Researcher: The target is a YkgJ family cysteine cluster protein from a Bacteroidales bacterium.

Target sequence: MEKENALQNYIKMRDEVDAHCARLYALHSSHLNCGEGCDKCCMDFGIFPVEYYSIIEQASKDLTKGQQQTSEMDCPFLVDHRCVIYAARPIICRTQGLPLLFMGEEGWELSACELNFNQFDFGEFHQENTFPQDRYNSRLYLINKEFIETLAGKPYQPTDLIPLRQLFQKYLKH

Starting nanobody, numbered sequentially along the chain: DVQLVESGGGLVQPGGSLRLSCAASESIKGGDLLAWYRQGPGEQRELVAVILFFKFRDYADSVKGRFTISRDNAKNMVYLLMSNLRPEDTAVYYCNRDTGGPWGQGTQVTVSS

Here is the predicted structure of the unmutated complex.
């Protein structure tokens, strides 16, 4: 019951992230050099347990389509320049390439991919044309904290991350 | 390779205060999740406090209202201000990042009358 609620809260947040990203991709389309098939940012990221379990629930058949990578840093689910778990991607994979806004110690900070926005005036970035990174990072942390409390034996702390490679290795046997 | 070095521990009486420091070898800019952990004698390492970026903070129930985590990017520092210390707070304190990288030596806090 509570496990299902925490996963549903994650999915709702993920849908909000996708809506923000779709709007920002459309808004910034002339300044984005990353598109379909771009794989420069596909790495073996660590993800929160709630994301890990969401991928298992949504994409378990696709986990066997991954491949062993030659570099420990490469994402095992990148095959032929495509993500084989695309619909179930963790949050970090969904915001790649977009201008990210977050609160730093001395005020608002902006992070944007150097490959994108090459002729864009960074002074033109503001709340409505950037992704609100702080807000979603905080929500993801809290959703995950609630989720891990529903797991028997309490196997995780709120700060634990699981490498994407662990998903691949778990399902290598098919 | 960012190294995190803990300091500021010591012996203190119950009800006292200490400020622990965590120095990073490189800039800790951006979206890093930074945390303090502690490990008492014969116990597992437990999460004490988390700071996500610069605004969001979370705490273990046993330290809420007594401990405050903060960071100072200009100095590449993370802090844990501990007040109203109890004997149960006696432990080695560690700081670490969200990726679970290697643990440092830690800094000993001993609360004893």
């Amino acid at each position: 019951m509570e496990k299902e609620n925490a996963l549903q809260n994650y999915i709702k947040m993920r849908d909000e992230v996708d809506a923000h990203c779709a709007r920002l991709y459309a808004l910034h389309s002339s300044h984005l050099n990353c598109g379909e098939g771009c794989d420069k940012c596909c790495m073996d990221f660590g993800i929160f347990p709630v994301e890990y379990y969401s991928i298992i629930e949504q994409a378990s058949k696709d986990l066997t389509k991954g491949q062993q990578q030659t570099s420990e840093m490469d994402c095992p689910f990148l095959v032929d320049h495509r993500c084989v778990i695309y619909a179930a991607r963790p949050i970090i994979c969904r915001t790649q390439g977009l201008p990210l806004l977050f609160m730093g110690e001395e005020g608002w900070e902006l992070s944007a991919c150097e490959l994108n926005f090459n002729q864009f005036d960074f002074g033109e970035f503001h709340q409505e044309n950037t992704f609100p990174q702080d807000r979603y990072n905080s929500r993801l942390y809290l959703i995950n904290k609630e989720f891990i409390e529903t797991l028997a034996g309490k196997p995780y702390q709120p700060t634990d991350l699981i490498p994407l490679r662990q998903l691949f290795q778990k399902y290598l046997k098919h | 390779d960012v190294q995190l070095v803990e300091s500021g521990g010591g012996l203190v009486q119950p009800g006292g205060s200490l400020r622990l420091s965590c120095a990073a070898s490189e800039s800790i800019k951006g979206g890093d999740l930074l945390a303090w952990y502690r490990q008492g004698p014969g116990e597992q390492r437990e999460l004490v406090a988390v700071i996500l970026f610069f605004k969001f903070r979370d705490y273990a129930d046993s330290v809420k209202g007594r401990f405050t985590i903060s960071r100072d990017n200009a100095k590449n520092m993370v802090y844990l201000l501990m007040s109203n210390l109890r004997p149960e707070d006696t432990a080695v304190y560690y700081c670490n990042r969200d990726t679970g990288g290697p643990w440092g030596q830690g800094t000993q806090v001993t609360v004893s009358s």

Modeller: All the structures and binding changes here are computed predictions, not measurements.

Researcher: In the binder's CDR2, Phe54 lies against target Gly104 and Glu105, and Phe56 against target Ser138, Tyr141 and Leu142. Is F54L/F56V likely to gain or lose affinity?

Modeller: Likely to lose it, and no reliable bound pose emerges. Smaller aliphatic side chains may cover less surface than the two rings, though either substitution could be responsible.

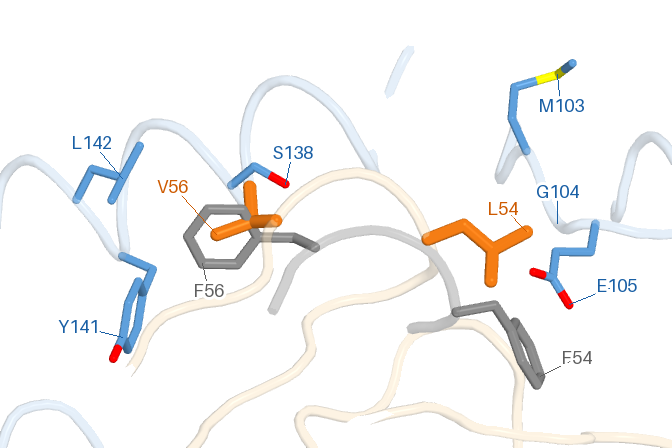
F54L/F56V near target Gly104, Glu105 and Tyr141, with old side chains gray, new ones orange and target residues blue. Throughout, dashed lines are the polar contacts of just the one model drawn; the description keeps to bonds found in a majority of the models.

Researcher: What would you expect from G30N/F54M? Gly30, in CDR1, only grazes target Phe102, and Phe54 again sits on target Gly104 and Glu105.

Modeller: Expect roughly unchanged binding. Asn30 rests on Phe102, while Met54 keeps the ring's partners and adds target Met103. A flexible hydrophobic chain apparently serves at 54, at least alongside Asn30. Neither substitution is kept.

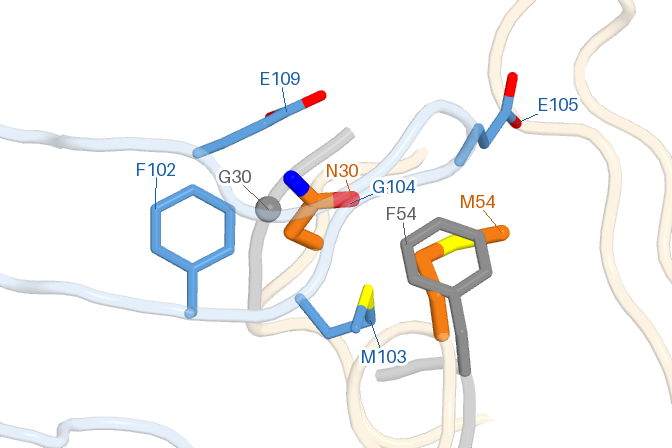
G30N/F54M beside target Phe102, Met103, Gly104 and Glu105.

Researcher: Leu33, in CDR1, touches target Phe48, Tyr141 and Thr159. Asp58, in CDR2, packs against and hydrogen-bonds to that tyrosine, and forms a salt bridge with target Lys145. Briefly, L33V/D58S and binding?

Modeller: Predicted to impair it, leaving the pose uncertain. Valine has less reach than leucine, and serine lacks the charge to pair with Lys145. Either loss could matter.

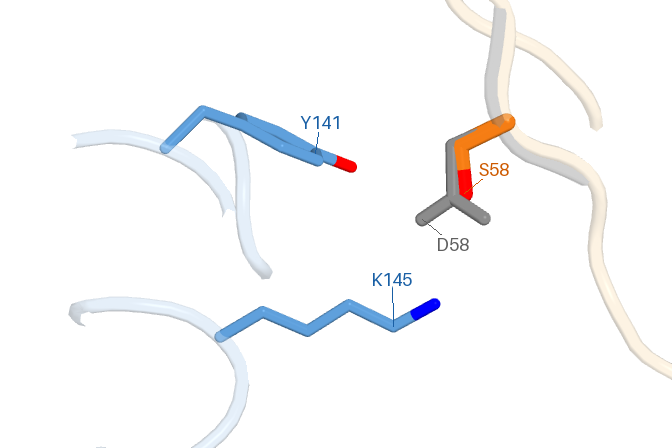
D58S, overlaid on the parent's pose, with target Tyr141 and Lys145.

Researcher: Asp98, in CDR3, rests against target Leu161. Would D98G gain or lose affinity?

Modeller: Likely neither. Gly98 makes a backbone-to-backbone hydrogen bond with Leu161, and binder Thr99 now leans on that leucine, perhaps offsetting the lost side chain. The parent sequence stays as it is.

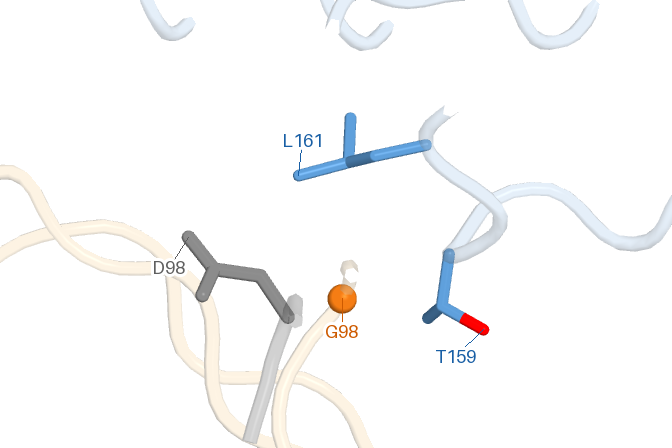
D98G next to target Thr159 and Leu161.

Researcher: What should I expect from F54L/F56H? These are the rings on target Gly104 and Glu105, and on Ser138, Tyr141 and Leu142.

Modeller: Weaker binding, probably, with no dependable pose. Histidine keeps a ring at 56, but a smaller, more polar one that may suit Tyr141 and Leu142 poorly. Leu54 is also present, so the cause remains ambiguous.

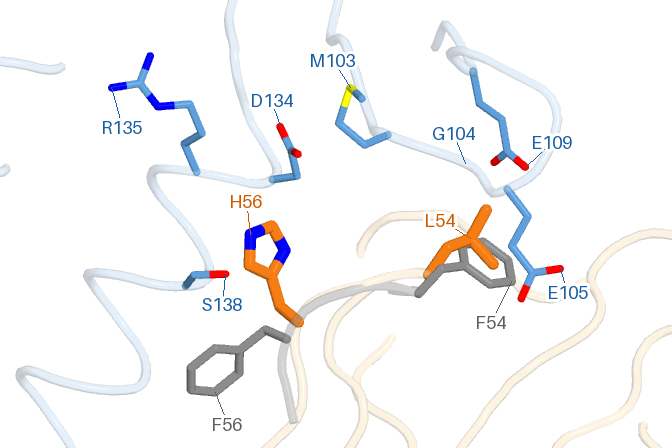
F54L/F56H with target Gly104, Glu105 and Ser138.

Researcher: And L33H alone, replacing the leucine among target Phe48, Tyr141 and Thr159?

Modeller: It impairs predicted binding, and the binder has no convincing placement. Here the loss belongs to position 33. I infer that this largely hydrophobic patch accommodates a flat, polar ring badly.

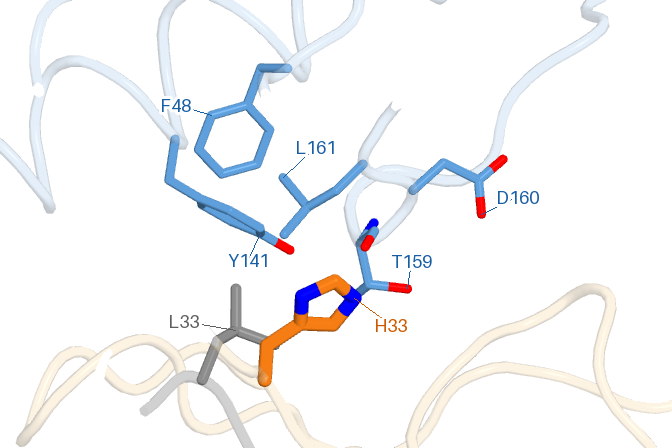
L33H among target Phe48, Tyr141 and Thr159.

Researcher: Lys55, in CDR2, contacts target Met103, and Phe56 covers target Ser138, Tyr141 and Leu142. Which way does K55M/F56H move affinity?

Modeller: Likely down, without a trustworthy pose. Every mutant so far that replaces Phe56 fares worse, suggesting that its large nonpolar ring matters, although it is never changed alone.

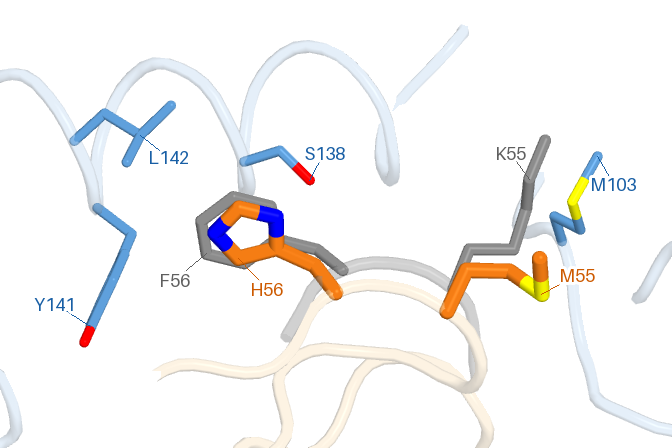
K55M/F56H near target Met103, Ser138, Tyr141 and Leu142.

Researcher: What would you expect with L33D/L52K? Leu33 meets target Phe48, Tyr141 and Thr159, and Leu52, in CDR2, meets target Asn137.

Modeller: Expect weaker binding, with the complex left unresolved. Both leucines become charged, and shielding a charge from water without a partner is costly. That seems especially plausible for aspartate beside Phe48.

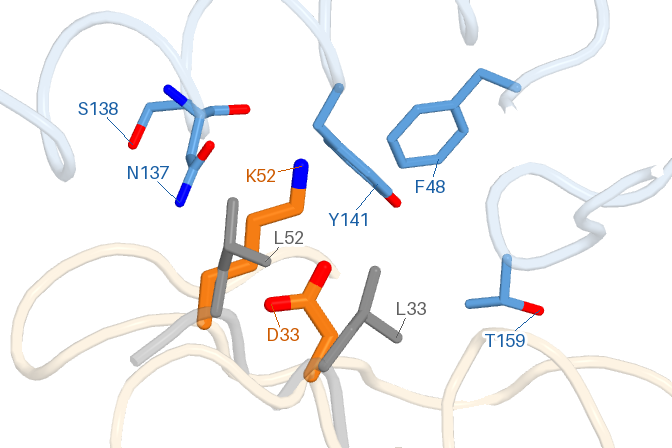
L33D/L52K, overlaid on the parent's pose, with target Phe48, Asn137, Tyr141 and Thr159.

Researcher: In CDR2, Val50 sits against target Tyr141 and Thr159, and Phe53 against target Phe102, Asp134 and Asn137. How about V50W/F53Y?

Modeller: Predicted to impair binding, and no clear pose appears. Tryptophan may be too bulky for the space valine fills, though the added hydroxyl at 53 could contribute.

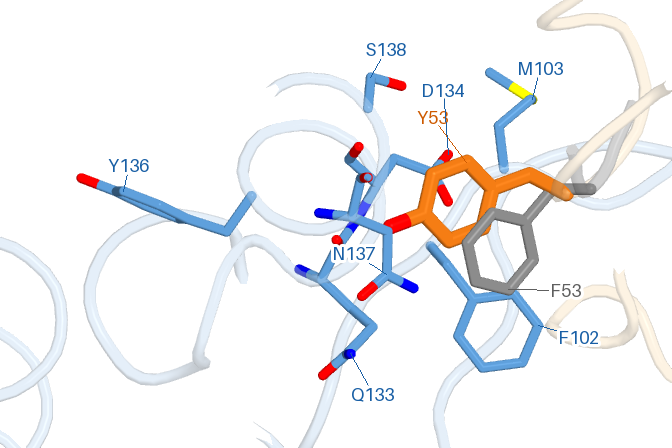
F53Y, overlaid on the parent's pose, near target Phe102, Asp134 and Asn137.

Researcher: Assess G30S/D98G. Gly30 brushes target Phe102, and Asp98 lies on target Leu161.

Modeller: Likely to gain affinity, so this becomes the parent sequence. Gly98 again bonds to Leu161 through the backbone, with binder Thr99 packing alongside. Ser30 only skims target Phe45 and Ile92, but binder Lys29 gains a hydrogen bond to the backbone of target Asp44. Since D98G alone is neutral, serine seems to help, alone or in combination, perhaps by repositioning CDR1.

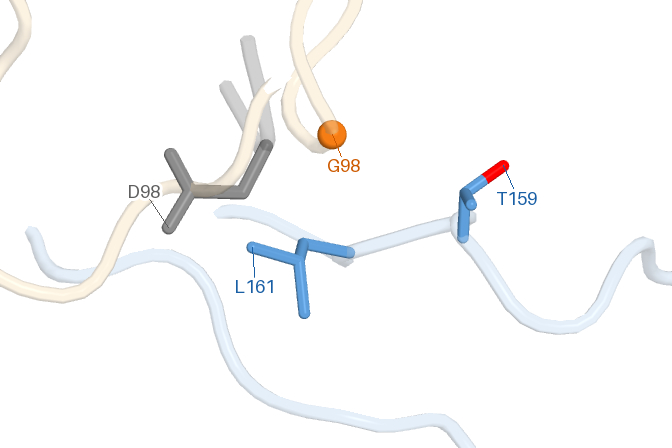
D98G beside target Thr159 and Leu161.

Researcher: On this parent, Thr99 in CDR3 touches target Leu161 and Pro163, and Val50 sits by target Tyr141 and Thr159. What do you expect of V50W/T99H?

Modeller: Much weaker binding, probably, and no credible pose. Both mutants carrying Trp50 lose ground, consistent with crowding there, but the larger histidine at 99 may also fit poorly.

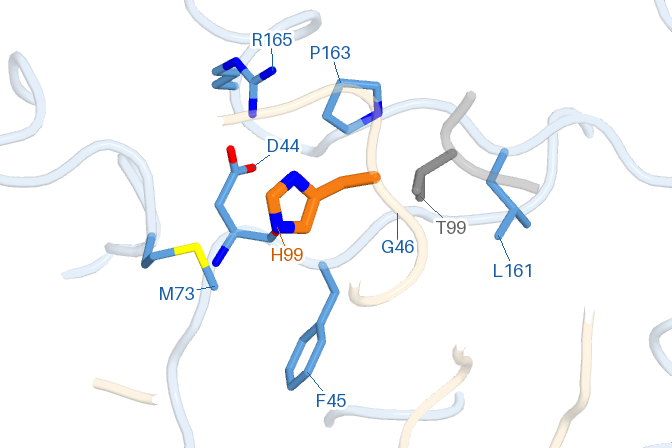
T99H near target Leu161 and Pro163.

Researcher: Lys55 now contacts target Met103 and Asp134, while Asp58 engages target Tyr141 and Lys145. Briefly, K55Y/D58N?

Modeller: Predicted to impair binding severely, with no settled pose. Asparagine resembles aspartate in shape but cannot form the salt bridge, and tyrosine removes a positive charge near Asp134. Charge pairing may matter at either site.

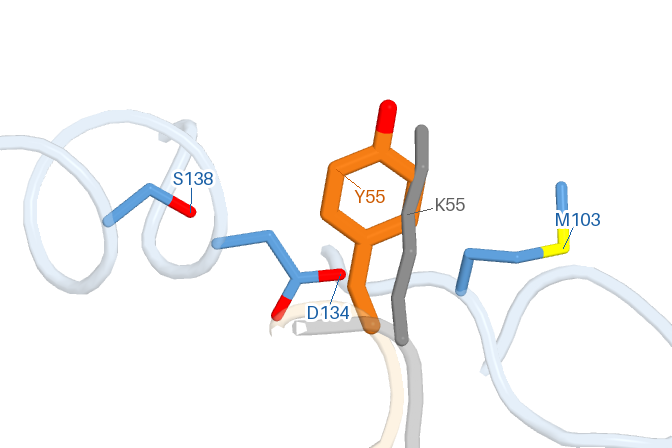
K55Y with target Met103, Asp134 and Ser138.

Researcher: Gly100, in CDR3, has no consistent target contact. Does G100L gain or lose affinity?

Modeller: Likely a large gain, and it joins the parent sequence. Leu100 packs against target Asp160 and the pose shifts. Binder Ser30, Tyr37 and Phe53 pick up target Phe102, Gln157 and Gln133, respectively. The Lys29 hydrogen bond disappears, as do the contacts of binder Leu47 with target Thr159 and binder Thr99 with target Leu161. The new side chain probably supplies a foothold that seats the whole binder better.

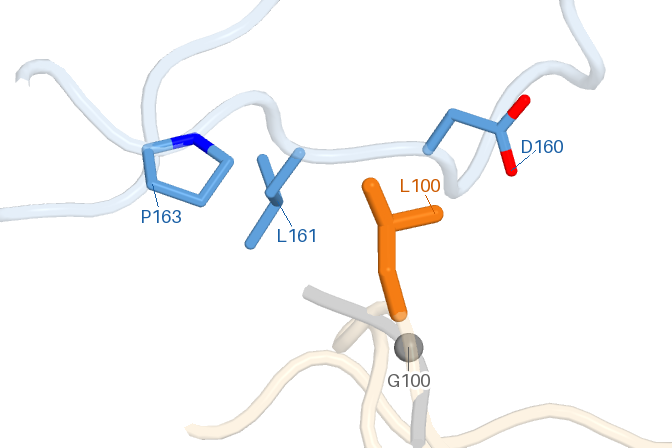
G100L beside target Asp160, Leu161 and Pro163.

Researcher: What would you expect from V50I/D58P? Val50 touches target Tyr141 and Thr159, and Asp58 bonds to target Tyr141 and Lys145.

Modeller: Expect far weaker binding, with no reliable placement. Proline removes the carboxylate and may distort the backbone, while isoleucine adds bulk at 50. All three replacements of Asp58 accompany losses, though each comes with another substitution.

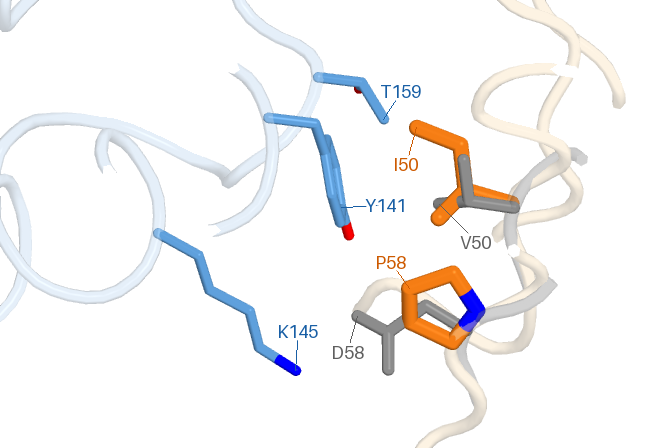
V50I/D58P, overlaid on the parent's pose, with target Tyr141, Lys145 and Thr159.

Researcher: Leu33 now touches target Phe48 and Thr159, and Phe53 spans target Phe102, Gln133, Asp134 and Asn137. What does L33I/F53G do to binding?

Modeller: Predicted to improve it, and both substitutions carry forward. Ile33 keeps leucine's partners and adds target Tyr141 and Leu161. Gly53 makes no steady contact, and its CDR2 neighbors rearrange: Leu52 trades target Asn137 for Tyr141, Phe54 trades target Glu105 for Glu109, and Lys55 leaves target Met103. Isoleucine may fit the patch better, or glycine may let the loop relax, and this mutant cannot separate the two.

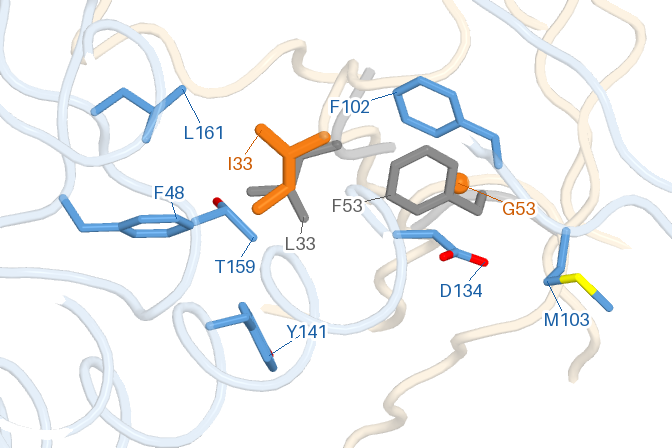
L33I/F53G with target Phe48, Phe102, Tyr141, Thr159 and Leu161.

Researcher: Leu100 rests on target Asp160. Would L100R gain or lose affinity?

Modeller: Likely neither, so leucine stays. Arg100 packs against target Tyr156 and Asp160, forms a salt bridge with the aspartate and hydrogen-bonds to the backbone of target Pro155. The cost of taking these polar groups out of water may cancel their benefit.

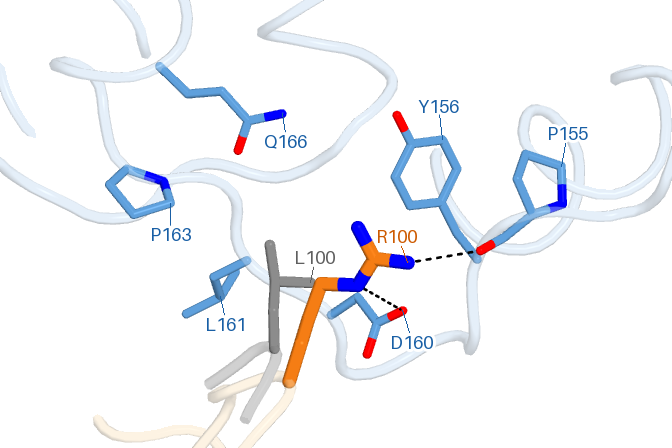
L100R near target Pro155, Tyr156 and Asp160.

Researcher: Which design is best overall, and what does this target want?

Modeller: The best is G30S/L33I/F53G/D98G/G100L, with a confidently modelled interface and predicted binding far better than the start.

Final sequence: DVQLVESGGGLVQPGGSLRLSCAASESIKSGDILAWYRQGPGEQRELVAVILGFKFRDYADSVKGRFTISRDNAKNMVYLLMSNLRPEDTAVYYCNRGTLGPWGQGTQVTVSS

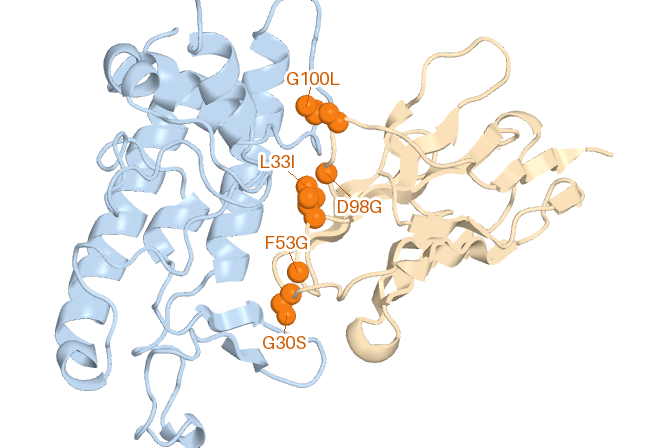
The final complex, with the target pale blue, the binder pale orange and side chains that differ from the start as orange spheres.

Modeller: The predictions favor hydrophobic packing around target Tyr141. Binder Ile33, Val50, Leu52 and Phe56 all touch it, while Asp58 hydrogen-bonds to it and pairs with target Lys145. That suggests a leucine-sized aliphatic residue at 33, a small one at 50, phenylalanine at 56 and a negative charge at 58.

Along the target loop from Gln157 to Leu161, framework Tyr37 hydrogen-bonds to Thr159, framework Leu47 meets Pro158, and Gly98 bonds to the backbone of Leu161. The clearest single gain comes from giving position 100 a side chain that reaches Asp160, with leucine and arginine predicted to serve about equally. Elsewhere, binder Ser30 and Phe54 cover target Phe102, and binder Arg57 pairs with target Glu105, while position 53 can do without a side chain.

The predictions argue against polar or charged residues at 33, extra bulk at 50, and removing Phe56 or Asp58. Only histidine at 33 is shown to be harmful on its own, and the other cautions rest on paired substitutions.